# Fitting a minibinder to a bacterial antidote protein

A phenylalanine on one of the target's helices gave this site its character: an aromatic ring among other hydrophobic side chains, with acidic residues nearby. The target was a bacterial plasmid maintenance system antidote protein of the XRE family, and the binder was a 72-residue minibinder.

Here is the target: MSNKDFLDPIVPGEILREDFMEPMQISINQLSRDLAVPPNRISEIVNGKRSISVDTALWLERYFGVEAQFWLNLQSEYDLRVMKRKIGPDIKQRIIPAKRPATNSTGRSPSSHRPG

And here is the starting binder: PSLAEELLERLREIYKQDPAKYLRQRPLIEKLAKDNGVDPKAVIARLFGLPAGAPIDEEILARIAEAVLAAQ

Predicted structure:
Amino acid sequence: MSNKDFLDPIVPGEILREDFMEPMQISINQLSRDLAVPPNRISEIVNGKRSISVDTALWLERYFGVEAQFWLNLQSEYDLRVMKRKIGPDIKQRIIPAKRPATNSTGRSPSSHRPG
Amino acid sequence: PSLAEELLERLREIYKQDPAKYLRQRPLIEKLAKDNGVDPKAVIARLFGLPAGAPIDEEILARIAEAVLAAQ
């Protein structure tokens, strides 16, 4: 059961469309004209078929006034969630975590009577 | 700057550094807007500094922003 809202990852393009374009009444065609890019580039982003790249994030920063880092971090969070669901179980099965050296994790040394 | 604007600036900085927190709190922001009789999209527009959306009473907006900050 994954139909609940809090379990579904939000596509970054959906945030662009719903939280930025719609309140400003900006269509895909209008944004495309204002950014001087083909309309299919914008449509692919809002529909989740294309990631927000660095150049796009910089355009959105200039156009909407929201920092490029917000867009890039949003994309990274989405990509991680999608990929973790897709290959997470396989990663857990196939990749063994690195073992830490035998030291106290709090930074305090345990008793040092053990031979070196 | 008004109290609302100061609080919104604090939220913007949090969400710039941690957009996952924005995604988790977006439903709370929308609920608080609805509970206070204001358009959720207008609140979100103000959060991001967009020149858009219906005007919002500044005291109501500050109350919403305080509640979201308290939920950090």

That phenylalanine was target F70. Each round mutated the best design so far, which I'll call the parent. All structures and outcomes were computed, and none was measured.

## Round 1: K16N + R26Y

Binder K16, on helix 1, formed a salt bridge with target E67. Binder R26, on helix 2, lay against target I15 and paired with E18 and D19. The predicted consequence of K16N + R26Y was greatly weakened binding.

The variant could not be placed reliably. Losing two positive charges opposite acidic residues was a plausible cause, though I can't divide the blame.

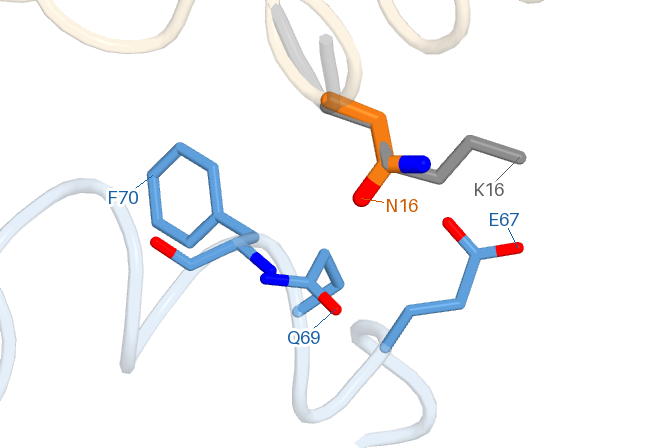
K16N overlaid on the parent's pose near target E67, Q69 and F70, with the old side chain gray, the new one orange and target residues blue. The close-ups each come from a single predicted structure, whose polar contacts are dashed; some don't hold up in repeat predictions, and the text doesn't count them.

## Round 2: Y15F + F48W

Binder Y15, on helix 1, only grazed target F70, while F48, on helix 3, rested against target F20, V66 and F70. The Y15F + F48W variant showed improved predicted binding and became the parent.

Both positions kept their partners. Tryptophan's larger ring may have covered the hydrophobic patch more fully, but this round didn't separate the mutations.

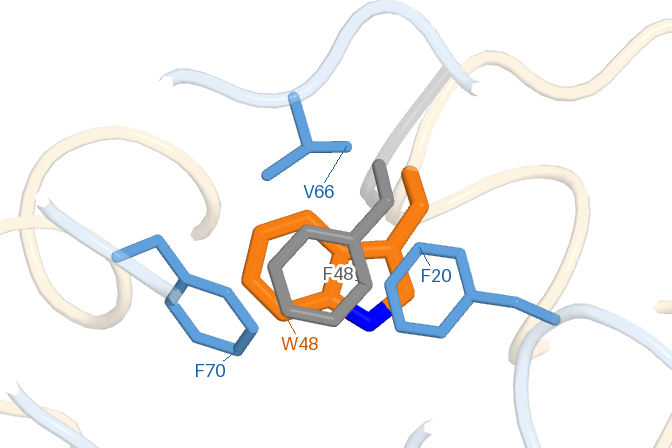
F48W beside target F20, V66 and F70.

## Round 3: L23A + W48F

Binder L23, on helix 2, touched target I10, I15 and L74, and W48 covered the hydrophobic patch. L23A + W48F appeared detrimental to modelled binding.

A23 reached only I10, while F48 retained the tryptophan's partners. Shrinking these side chains probably buried less hydrophobic surface.

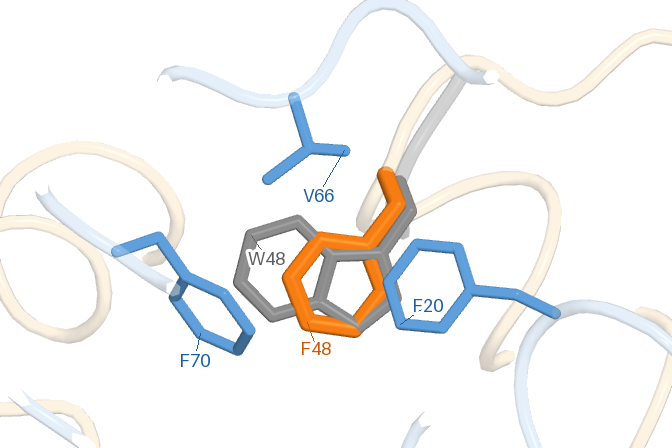
W48F beside target F20, V66 and F70.

## Round 4: K16F

Binder K16 still leaned on target E67 and paired with its charge. With K16F, predicted engagement with the target faded.

The ring found target V66 and F70 but gave up E67, and binder A52 lost target M24. Apparently the new packing didn't repay those losses.

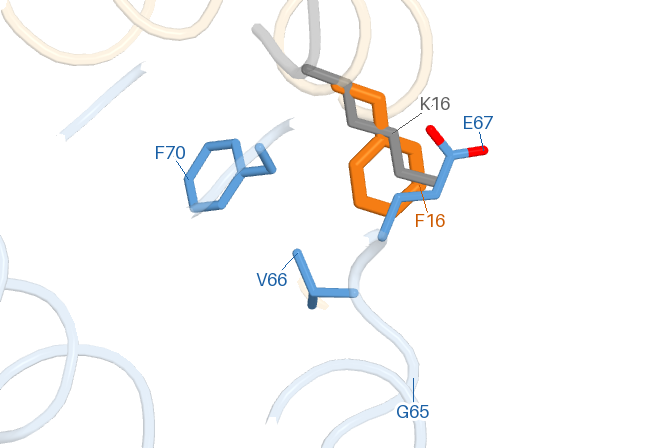
K16F with target G65, V66, E67 and F70.

## Round 5: K21R

Binder K21, on helix 2, had no lasting contact with the target. I'd call K21R neutral for predicted binding, and the parent stayed.

Arginine found no regular partner either, so the swap presumably changed little at the interface.

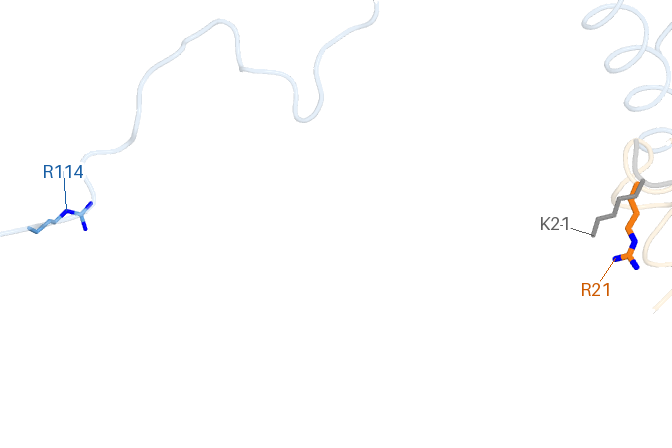
K21R with target R114.

## Round 6: K16Q

This round replaced binder K16, the salt-bridge partner of target E67, with an uncharged amide. Against the parent, K16Q was predicted to bind more strongly, and it was carried forward.

Glutamine nestled against target V66, E67 and F70 and hydrogen-bonded to the backbone of E67. It reached the same hydrophobic residues as phenylalanine without abandoning E67, which seemed worth more than an exposed ion pair.

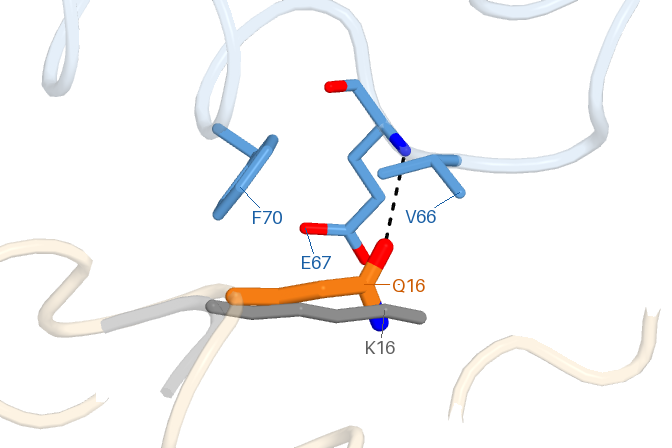
K16Q with target V66, E67 and F70.

## Round 7: Y22N + W48Y

Binder Y22, on helix 2, lay against target I15 and hydrogen-bonded to D19, while W48 sat on target F20, V66 and F70. The computed consequence of Y22N + W48Y was much weaker binding.

No dependable bound arrangement emerged. Asparagine may have been too short to replace Y22, and the new hydroxyl at 48 may have suited its oily surroundings poorly.

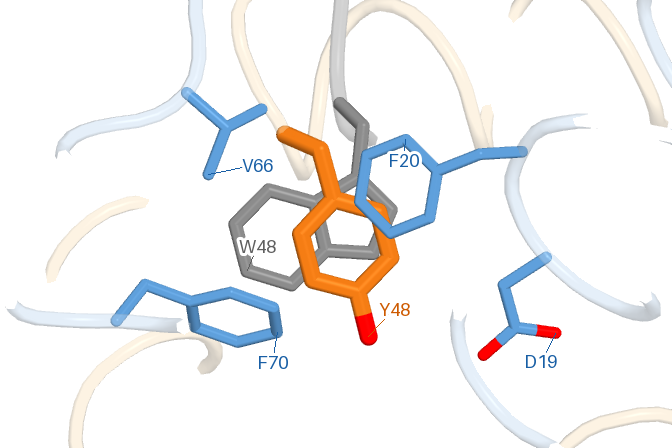
W48Y with target D19, F20, V66 and F70.

## Round 8: Q16K + G53P

Binder Q16 touched target V66, E67 and F70, and G53, in the loop after helix 3, brushed target P23. The Q16K + G53P variant showed reduced predicted binding.

Lysine regained its salt bridge but lost glutamine's packing and backbone hydrogen bond. P53 made no persistent contact, and binder A52 lost target M24. Undoing round 6 could explain this, although proline may also have constrained the loop.

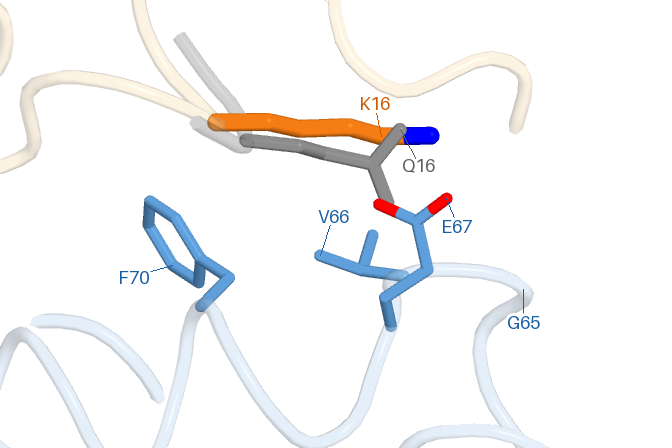
Q16K with target G65, V66, E67 and F70.

## Round 9: Y22K

Here binder Y22, the partner of target I15 and D19, changed alone. Y22K appeared severely detrimental to predicted binding.

The variant had no trustworthy placement. You might expect lysine to suit a nearby aspartate, but charge probably couldn't replace a ring that both packed and positioned a hydrogen bond.

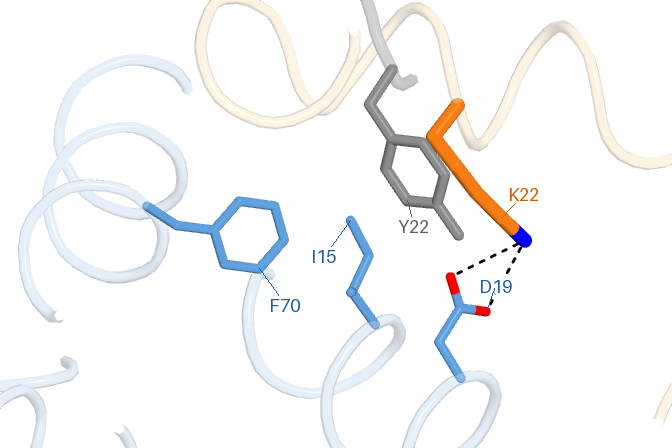
Y22K with target I15, D19 and F70.

## Round 10: I44V

Binder I44, on helix 3, rested on target D19. With I44V, expected engagement remained about steady, and the parent was retained.

Valine still reached D19, while binder Y22 shifted its packing from target I15 to D19. The extra carbon seemed dispensable.

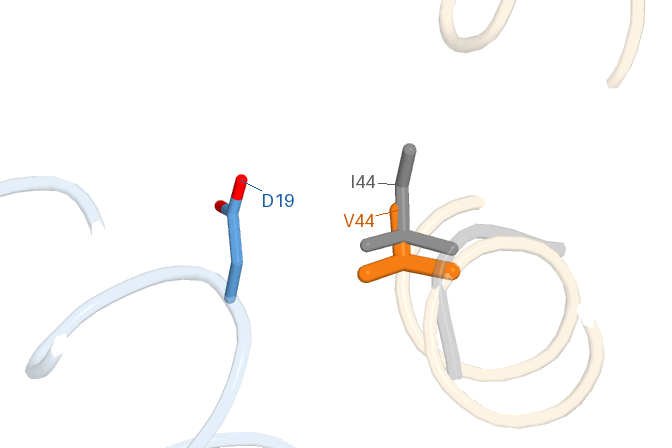
I44V beside target D19.

## Round 11: Q16V + P19A

Binder Q16 hydrogen-bonded to the backbone of target E67, and binder P19, on helix 2, touched target F70, N73 and L74. I'd call Q16V + P19A a winner for predicted binding, and it became the parent.

Valine gave up V66 and that hydrogen bond, but still touched E67 and F70, and a backbone hydrogen bond to target N73 appeared. Alanine kept proline's partners, and binder A20 gained target E77. Perhaps the smaller residues let this stretch settle closer, though neither earned the credit alone.

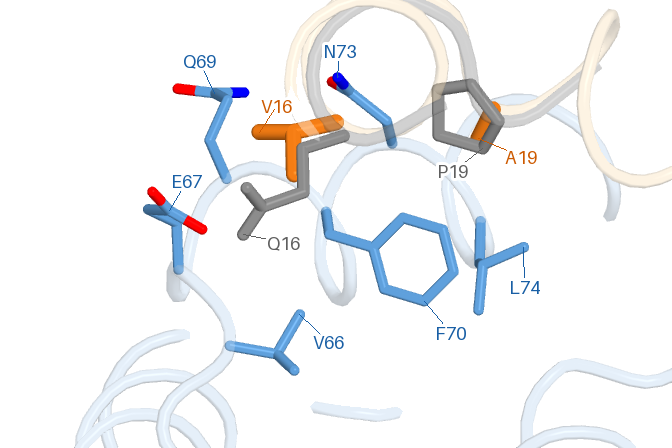
Q16V + P19A with target V66, E67, Q69, F70, N73 and L74.

## Round 12: W48F + P51A

Binder W48 lay across target F20, V66 and F70, and loop residue P51 met target M24. Against the parent, W48F + P51A was computed to bind more weakly.

F48 kept the same partners, but A51 let go of M24. The smaller ring, the lost loop contact or both could have been responsible.

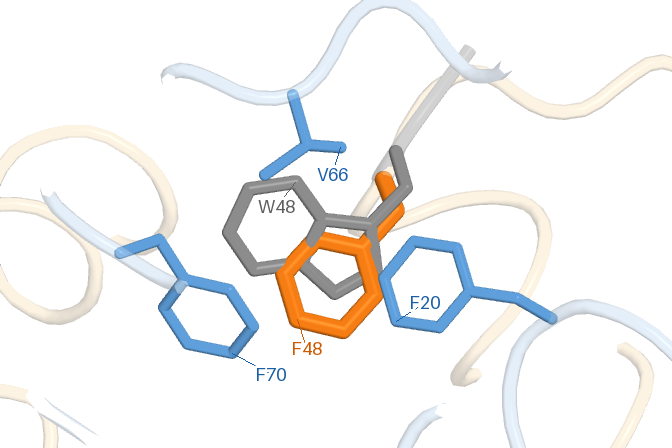
W48F with target F20, V66 and F70.

## Round 13: K34R + A52T

Binder K34, on helix 2, had no regular target partner, while loop residue A52 touched target P23 and M24. The predicted consequence of K34R + A52T was roughly preserved binding, and neither mutation was kept.

Neither new residue held a contact, suggesting that the packing of A52 contributed little.

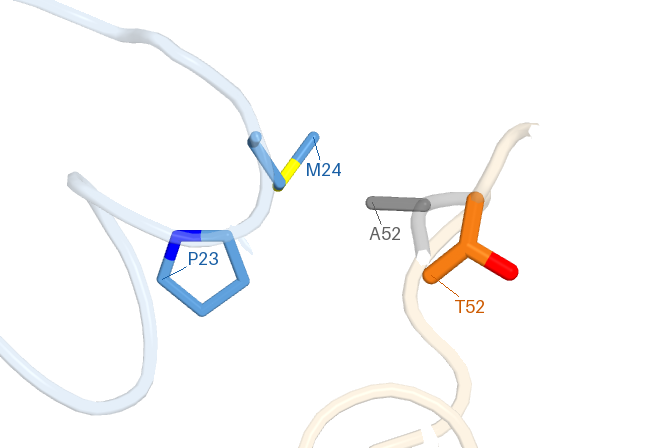
A52T with target P23 and M24.

## Round 14: Q17K + K34R

Binder Q17, on helix 1, skimmed target N73, and K34 remained unengaged. The Q17K + K34R variant showed essentially unchanged predicted binding, so the parent stood.

K17 also just skimmed N73, and R34 found no partner. Both seemed peripheral.

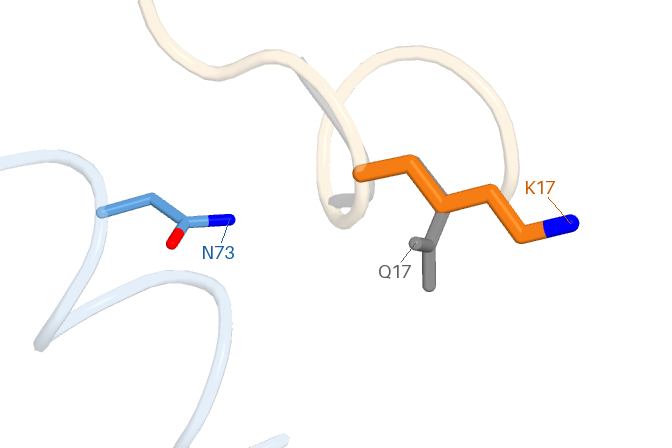
Q17K beside target N73.

## Round 15: Q17K + W48F

Binder Q17 lightly touched target N73, and W48 covered target F20, V66 and F70. Q17K + W48F appeared highly detrimental to modelled binding.

The binder shifted, leaving neither position in stable contact. Since Q17K was tolerated in round 14, I suspect the loss of tryptophan. Still, earlier designs held the patch with F48, so the contacts didn't explain the size of the drop.

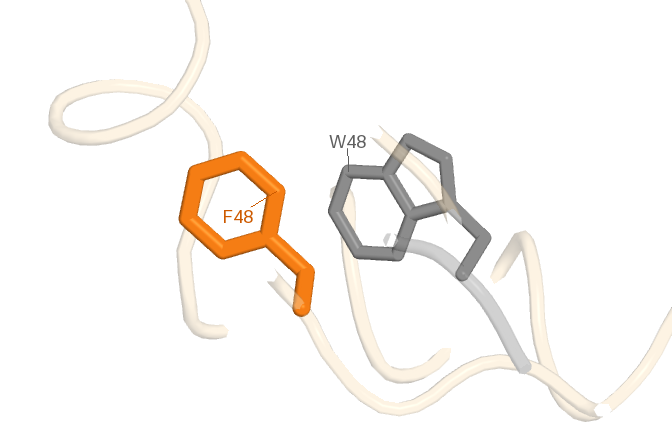
W48F, with the parent laid onto the variant's pose.

## Round 16: A19I + A52L

Binder A19 sat against target F70, N73 and L74, and A52 against target P23 and M24. With A19I + A52L, predicted engagement faded sharply.

Isoleucine added target E77, but binder A20 lost that partner, binder V16 lost target E67, and L52 only grazed P23 and M24. The extra bulk at either position may have wedged the surfaces apart.

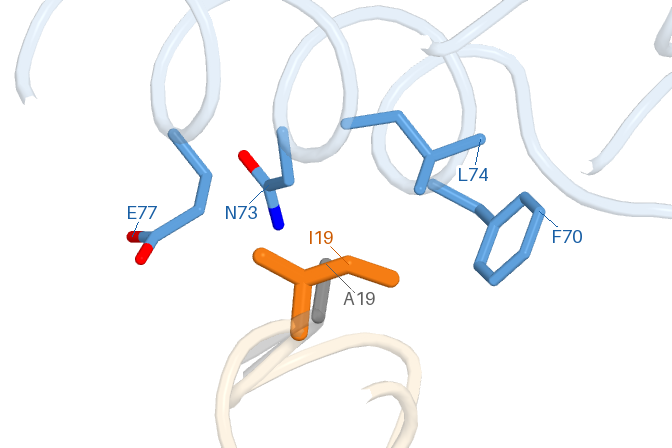
A19I with target F70, N73, L74 and E77.

## What the target wanted

The best design came from round 11. It carried Y15F + K16V + P19A + F48W relative to the start and was predicted to bind far better, with a confidently modelled interface.

Here is its sequence: PSLAEELLERLREIFVQDAAKYLRQRPLIEKLAKDNGVDPKAVIARLWGLPAGAPIDEEILARIAEAVLAAQ

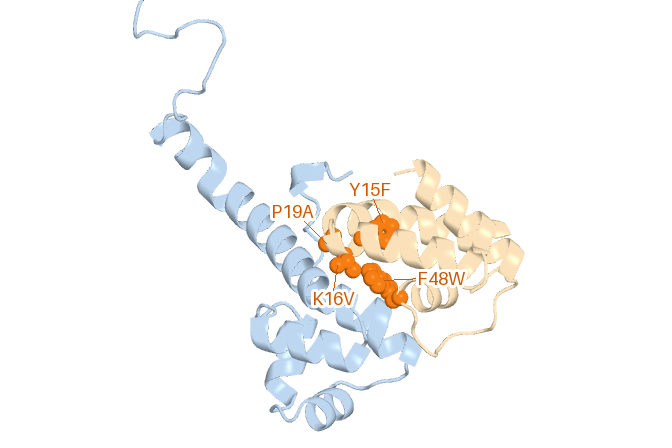
The final complex, with the target pale blue, the binder pale orange and side chains that differ from the start as orange spheres.

The predictions favored a hydrophobic core, with binder W48 on target F20, V66 and F70, and binder L23 on target I10, I15 and L74. They also favored tyrosine at binder position 22, packing against target I15 and F70 and hydrogen-bonding to D19. Alongside, binder R26 paired with target E18 and D19, and binder K41, never mutated, paired with E22.

At binder position 16, they favored a moderately sized, uncharged residue touching both E67 and F70: glutamine, or better, valine together with alanine at 19. Binder L50 and P51 covered target M24, and position 44 accepted isoleucine or valine.

They argued against lysine at 22 and phenylalanine at 16. On the less certain evidence of paired mutations, they also discouraged smaller rings at 48, trimming 23 or 51, enlarging 19 and 52 together, and combining asparagine at 16 with the loss of R26.